# Substitutions in a minibinder against an IS66 family transposase

Target, an IS66 family transposase from Betaproteobacteria (possibly a single domain): MVPLRRRSREFPAHLPREVVEHKPQGCDCPECGGRLRKLGEDASEMLDYVPGYFRVIRHVRPRLSCSRCAKVVQEAAPSRPIARGMAAAGLLAQVVVAKYADHTPLYRQAGIYRRAGIELDRATLASWVRESAALLQPLADAVGRYVREAQKIHTDDT

Starting minibinder, 81 residues: MSEYREDYKEFKDIVRKKLGEEAAEEVDVEEKGRLFIYYLGNLLEAKVKEENGKIIFIDPETNKEISFEEFVEKVLEKFKQ

Here is the predicted structure of the unmutated complex.
């Protein structure tokens, strides 16, 4: 089934929202220096996790126009850990660490989240783990190099 | 200039000092940088929280705020074990 606009889900209304506004720096048109005024805004929501509960991050991007030259100004959407993904960094970190450090398999995680009111199927969680692991790999490699260099120093001393 | 951006610049500089330029380029002030920070915090079982756009690290053993540099050093010590 291919819905007309099914690239996002509405998250439960009872979850706390943190609104993050992305405005152009300054109040003046970059083209002519005229005053900017608000035309409207675009909003998108991401699901995040903090210890003990889910929250929603609501990214708001006002559309502004110059009163003098009519140029439209809008900040770009912030980057996401996973392109076009709904999961914010805290949720991705929770899923990855629970799987690998706390040995909580994804099917069990799905049950935990469902009891907290959030339906995340196993296939979605698996995709997040794969993509997050790829994003984290350069950091993991750098830490590994650091650890190996520290071990060489201790070995040489003995 | 927001306080939030200053915190990410400091974190990036510490990562560069300890782990090199390539690792520093992977941590930035966007949601990708948050993934790195929360992942590392979860591995330490440290509290990582945001208040007024500032990232705060709380040592779980002492319950005291620690600097970004001390946070990174604790991560690295955990991996040596």
């Amino acid at each position: 089934m291919v819905p007309l606009r099914r690239r996002s889900r509405e998250f439960p209304a009872h979850l706390p929202r943190e609104v993050v506004e992305h405005k152009p720096q300054g109040c003046d048109c970059p083209e002519c220096g005229g005053r900017l005024r608000k035309l409207g805004e675009d909003a998108s929501e991401m699901l995040d996790y903090v210890p003990g509960y889910f929250r929603v991050i609501r990214h708001v991007r006002p559309r502004l126009s110059c009163s003098r030259c009519a140029k439209v100004v809008q900040e770009a959407a912030p980057s996401r850990p996973i392109a076009r993904g709904m999961a914010a960094a805290g949720l991705l970190a929770q899923v990855v660490v629970a799987k690998y450090a706390d040995h909580t398999p994804l099917y069990r995680q799905a049950g935990i989240y469902r009891r907290a009111g959030i339906e995340l199927d196993r296939a979605t969680l698996a995709s997040w783990v794969r993509e997050s692991a790829a994003l984290l790999q350069p950091l993991a490699d750098a830490v590994g190099r650091y650890v190996r260099e520290a071990q060489k120093i201790h070995t040489d001393d003995t | 200039m927001s306080e939030y951006r200053e915190d990410y610049k400091e974190f990036k500089d510490i990562v560069r000092k300890k782990l090199g330029e390539e690792a520093a380029e992977e941590v930035d002030v966007e949601e990708k940088g948050r993934l790195f920070i929360y992942y590392l915090g979860n591995l330490l079982e440290a509290k990582v929280k945001e208040e007024n756009g500032k990232i705060i690290f709380i040592d779980p053993e002492t319950n005291k705020e620690i600097s970004f540099e001390e946070f990174v050093e604790k991560v690295l010590e955990k991996f040596k074990q």

The site is a largely hydrophobic, helical surface beside a loop containing target Ser79, Arg80 and Pro81. In the starting design, binder helix 3 lies against this loop and across target residues including Ala89, Val97, Leu135, Leu136 and Leu139. Binder helix 2 meets target Pro138, while helices 1 and 4 reach target Val143 and Tyr146.

All structures and binding outcomes here are predictions, with no affinity measurements behind them. Each candidate is compared with its parent, the best design up to that point.

## 1. Glu31Ser

Glu31Ser, in binder helix 3, ranks higher than the starting design. Glutamate only rests against target Ser79, Arg80 and Pro81. Serine keeps those contacts and adds hydrogen bonds to Ser79 and the backbone of Arg80, perhaps because a short polar side chain fits closer to the loop. Binder Tyr38 also gains contact with target Ala89, and binder Glu50 forms a salt bridge with target Arg55. This candidate becomes the parent.

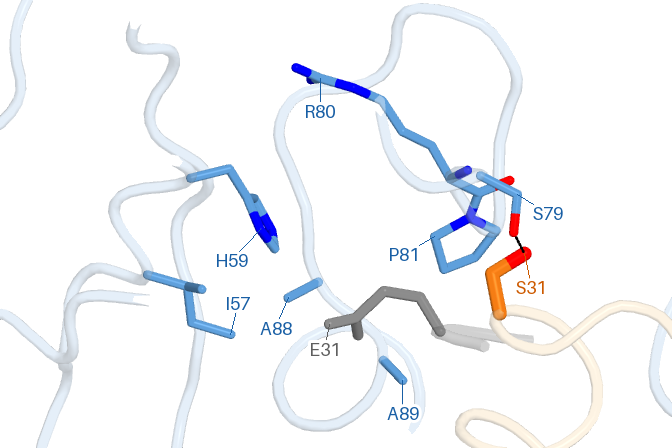
Glu31Ser beside target Ser79, Arg80 and Pro81, with the old side chain gray, the new one orange and target residues blue. Throughout, dashed lines are the polar contacts of just the one model drawn; the text goes by what most predictions agree on, which may be fewer bonds.

## 2. Asn42Gly

With Asn42Gly, predicted affinity is far lower. The parent's asparagine, in helix 3, lies against target Val97, whereas the candidate cannot be placed reliably on the target. Glycine removes the side chain and may also destabilize the helix.

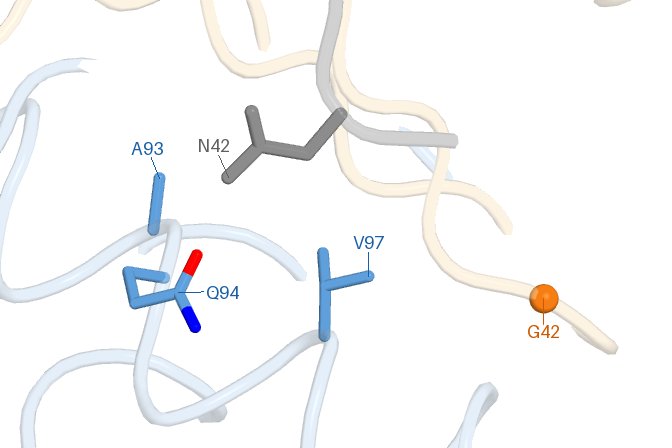
Asn42Gly laid onto the parent's pose, near target Ala93, Gln94 and Val97.

## 3. Leu40Gln

Leu40Gln underperforms badly in silico. Leucine at this helix 3 position makes a hydrophobic contact with target Leu139, and with glutamine no dependable complex emerges. A polar amide is probably costly to bury against a side chain that offers no hydrogen bonds.

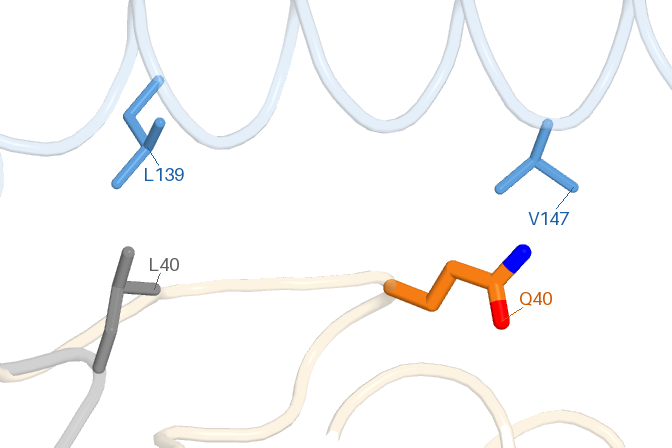
Leu40Gln superimposed on the parent's pose, with target Leu139 and Val147.

## 4. Phe36Tyr

Phe36Tyr is predicted to be very harmful. The parent's ring projects from helix 3 onto target Leu135, Leu136 and Leu139, but the candidate's binding mode is uncertain. Tyrosine adds only a hydroxyl, which suggests that this leucine cluster has no room or no polar partner for it.

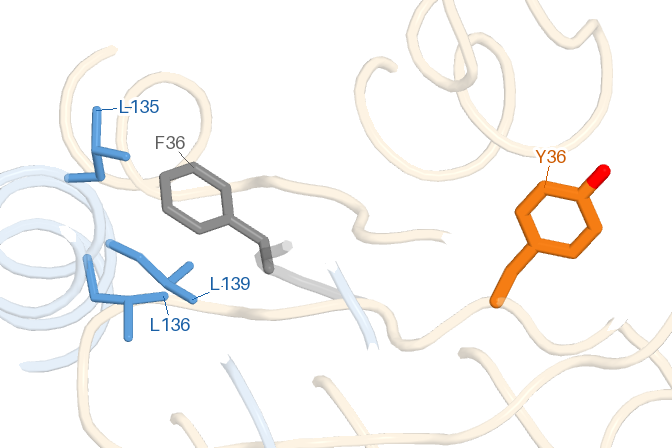
Phe36Tyr laid onto the parent's pose, among target Leu135, Leu136 and Leu139.

## 5. Glu22Lys

Glu22Lys, in binder helix 2, ranks far lower. Glutamate only grazes target Arg145, yet the lysine candidate has no trustworthy docked arrangement. So slight a contact does not explain the loss, although a new positive charge near the arginine could be repulsive.

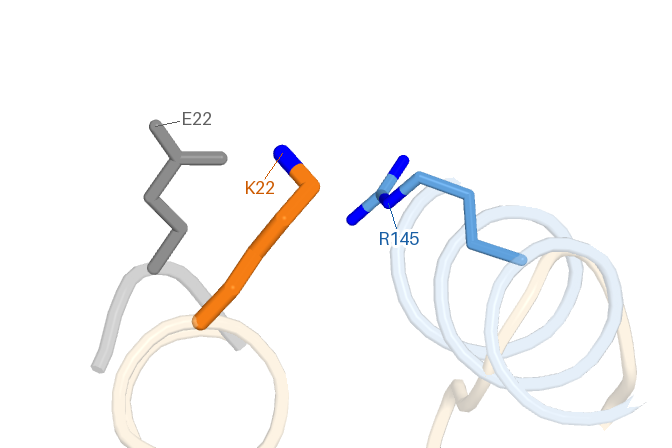
Glu22Lys overlaid on the parent's pose, near target Arg145.

## 6. Glu26Lys

Predicted affinity falls sharply with Glu26Lys. In the parent, this helix 2 glutamate leans on target Pro138; with lysine, the binder's placement is unresolved. Proline is uncharged, so any effect of the charge reversal may involve the wider surroundings or the binder's own fold.

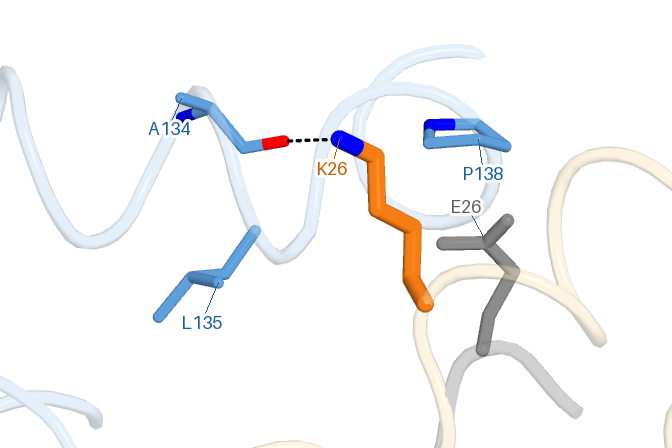
Glu26Lys with target Ala134, Leu135 and Pro138.

## 7. Ala23Leu

Ala23Leu outperforms the parent in silico. Alanine, in helix 2, scarcely reaches target Ala142, while leucine sits against Pro138, Leu139 and Ala142. Binder Tyr39 picks up a contact with target Leu139 too. The larger side chain appears to fill unused hydrophobic space, and it joins Glu31Ser in the new parent.

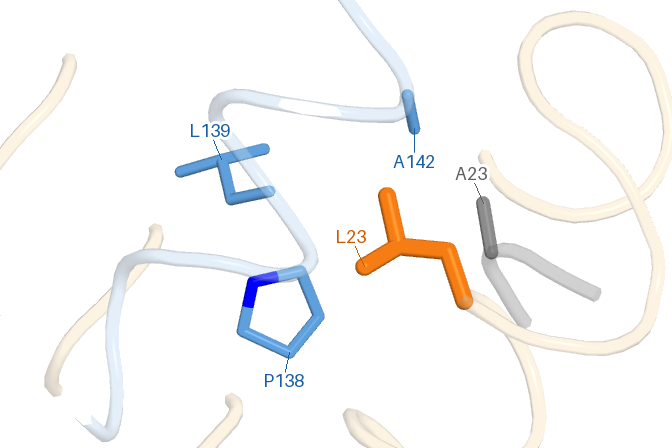
Ala23Leu beside target Pro138, Leu139 and Ala142.

## 8. Leu19Phe

Leu19Phe ranks about level with the parent. From helix 1, either side chain touches target Ala142, Val143 and Tyr146, though binder Leu76 loses its contact with target Val143. The position seems to accept a larger hydrophobic group without profiting from it, and leucine is kept.

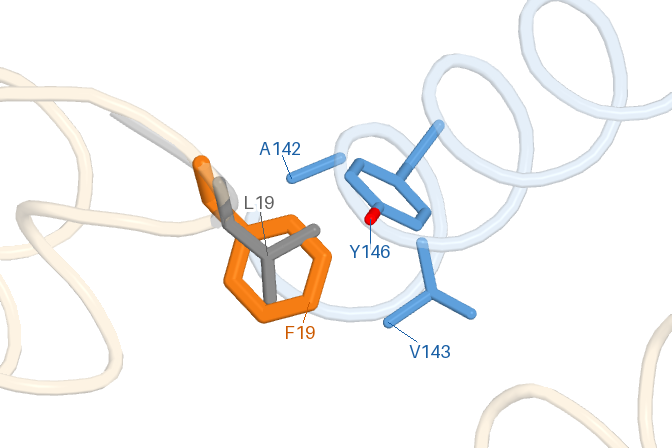
Leu19Phe with target Ala142, Val143 and Tyr146.

## 9. Met1Gln

Met1Gln is predicted to be harmless, with no real gain. The binder's N-terminal methionine only brushes target Gln25, and glutamine makes no lasting contact, so little seems to be at stake. The parent is unchanged.

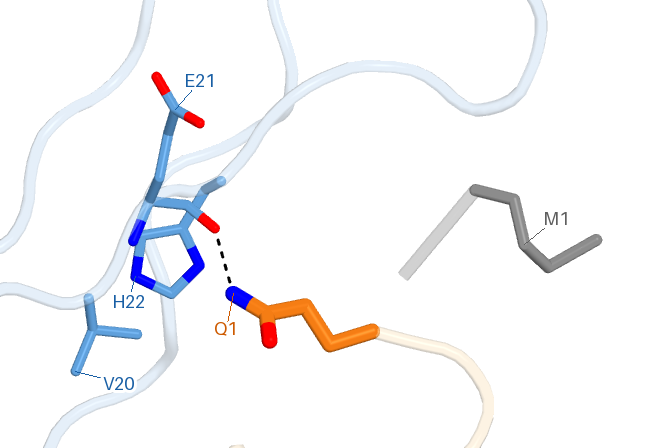
Met1Gln with the parent laid onto the candidate's pose, near target Val20, Glu21 and His22.

## 10. Leu19Thr

For Leu19Thr, predicted affinity is much lower. Leucine covers target Ala142, Val143 and Tyr146, but threonine retains only Tyr146. Nearby contacts shift as well: binder Leu23 trades target Pro138 and Leu139 for Val143, binder Glu26 leaves target Pro138, and binder Glu21 meets target Tyr146. Since phenylalanine is tolerated, hydrophobic bulk at position 19 may help keep helix 2 in place.

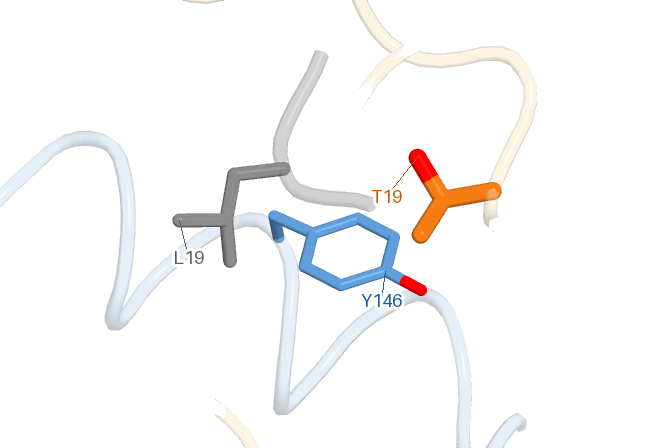
Leu19Thr beside target Tyr146, with the parent laid onto the candidate's pose.

## 11. Phe71Leu

Phe71Leu, in binder helix 4, ranks far higher. Neither residue is in steady contact with the target, and the gains appear in helix 1. Binder Tyr4 now touches target Pro78, and binder Arg5 hydrogen bonds to target His22 and the backbone of Ala76. Repacking within the binder may position that helix better, though the contacts do not establish how. The substitution is carried into the new parent.

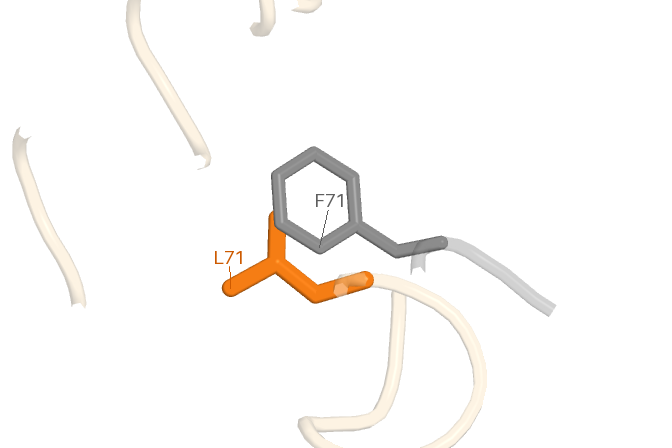
Phe71Leu, with no target residue close enough to be drawn.

## 12. Leu40Phe

Leu40Phe is predicted to do substantial harm. The parent's leucine meets target Leu139, while the candidate yields no credible bound structure. Phenylalanine is also hydrophobic, so its bulk or flat shape is the likelier problem.

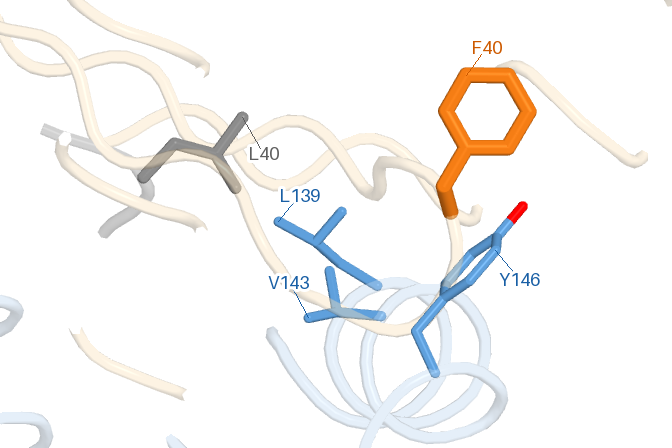
Leu40Phe laid onto the parent's pose, with target Leu139, Val143 and Tyr146.

## 13. Leu40Met

Leu40Met underperforms by a wide margin in silico. The complex is too uncertain to show whether the contact with target Leu139 survives. Glutamine, phenylalanine and even the usually conservative methionine all fare poorly, suggesting that leucine's branched shape matters, at the interface or within the binder.

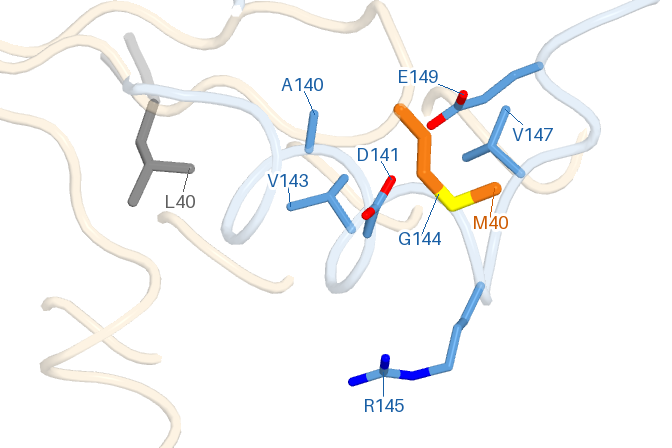
Leu40Met overlaid on the parent's pose, with target residues including Ala140, Val143 and Val147.

## 14. Tyr38Gly

Tyr38Gly ranks far below the parent. This helix 3 tyrosine hydrogen bonds to target Arg55 and lies over Ala89 and Gly90, whereas glycine makes only a glancing contact with target Ala93. Binder Tyr4 also loses target Val20, His22 and His59, and new contacts from binder Leu35 to target Leu92 and Ser132 do not compensate. Both the missing side chain and a more flexible helix could contribute.

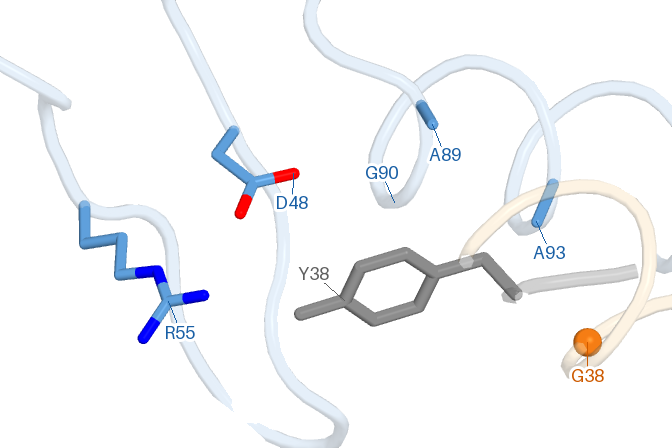
Tyr38Gly with target Arg55, Ala89, Gly90 and Ala93.

## 15. Glu26Gln

Glu26Gln lowers predicted affinity. Glutamine still rests on target Pro138, so the local contact does not explain the result. Farther away, binder Tyr4 loses target His59 and Pro78, and binder Arg5 loses its hydrogen bond to target His22. A neutral residue costs less here than lysine does in an earlier parent, which is consistent with a preference for negative charge.

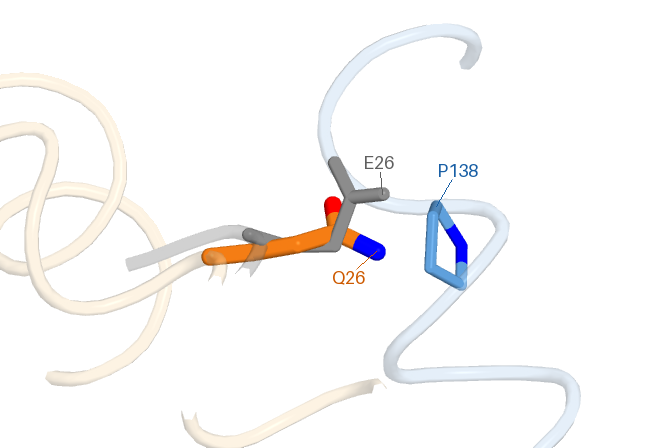
Glu26Gln beside target Pro138.

## 16. Tyr38Ser

Tyr38Ser underperforms the parent in silico. Serine keeps the contact with target Ala89 but gives up Gly90 and the hydrogen bond to Arg55. Binder Tyr4 and Arg5 both lose target Pro78, and binder Glu30 loses a hydrogen bond to the backbone of target Ser79. The penalty is milder than with glycine, possibly because some packing remains, but serine evidently lacks tyrosine's reach.

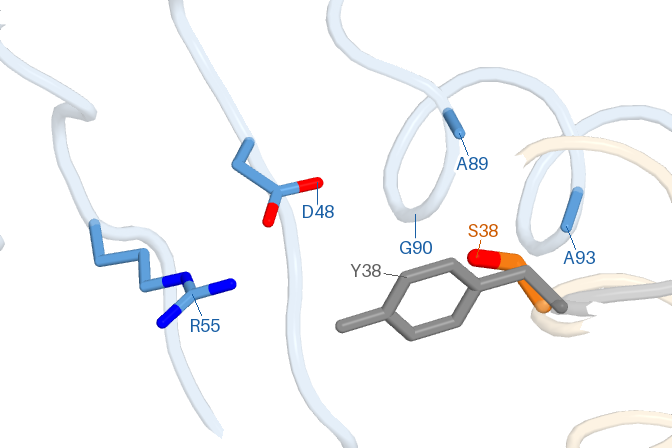
Tyr38Ser with target Arg55, Ala89, Gly90 and Ala93.

## The final design

The best design is candidate 11, Ala23Leu + Glu31Ser + Phe71Leu, which ranks far higher than the starting design.

Final sequence: MSEYREDYKEFKDIVRKKLGEELAEEVDVESKGRLFIYYLGNLLEAKVKEENGKIIFIDPETNKEISFEELVEKVLEKFKQ

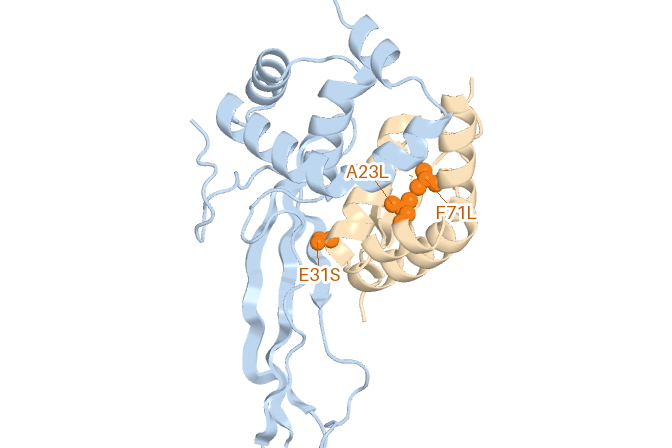
The final complex, with the target pale blue, the binder pale orange and the side chains that differ from the start as orange spheres.

## What this target wants from a binder

The predictions favor a closely fitted hydrophobic face on binder helix 3. Leu35, Phe36, Tyr39 and Leu40 together cover target Leu135, Leu136 and Leu139, while binder Asn42 and Leu43 meet target Val97. Leucine at binder position 23 extends this patch. Position 19 does best with a large hydrophobic residue, although it is not among the final design's contacts.

Around that core, the predictions favor specific polar groups: serine at binder position 31 for the target's Ser79 loop, tyrosine at 38 to reach target Arg55, and glutamate at 22 and 26. Leucine is preferred to phenylalanine at 71, perhaps because it helps binder Tyr4 and Arg5 engage the target around His22 and Pro78.

The changes predicted to be worth avoiding in the binder are lysine at 22 or 26, glutamine at 26, threonine at 19, an added hydroxyl at 36, a small residue at 38, glycine at 42, and replacement of Leu40, even by methionine or phenylalanine.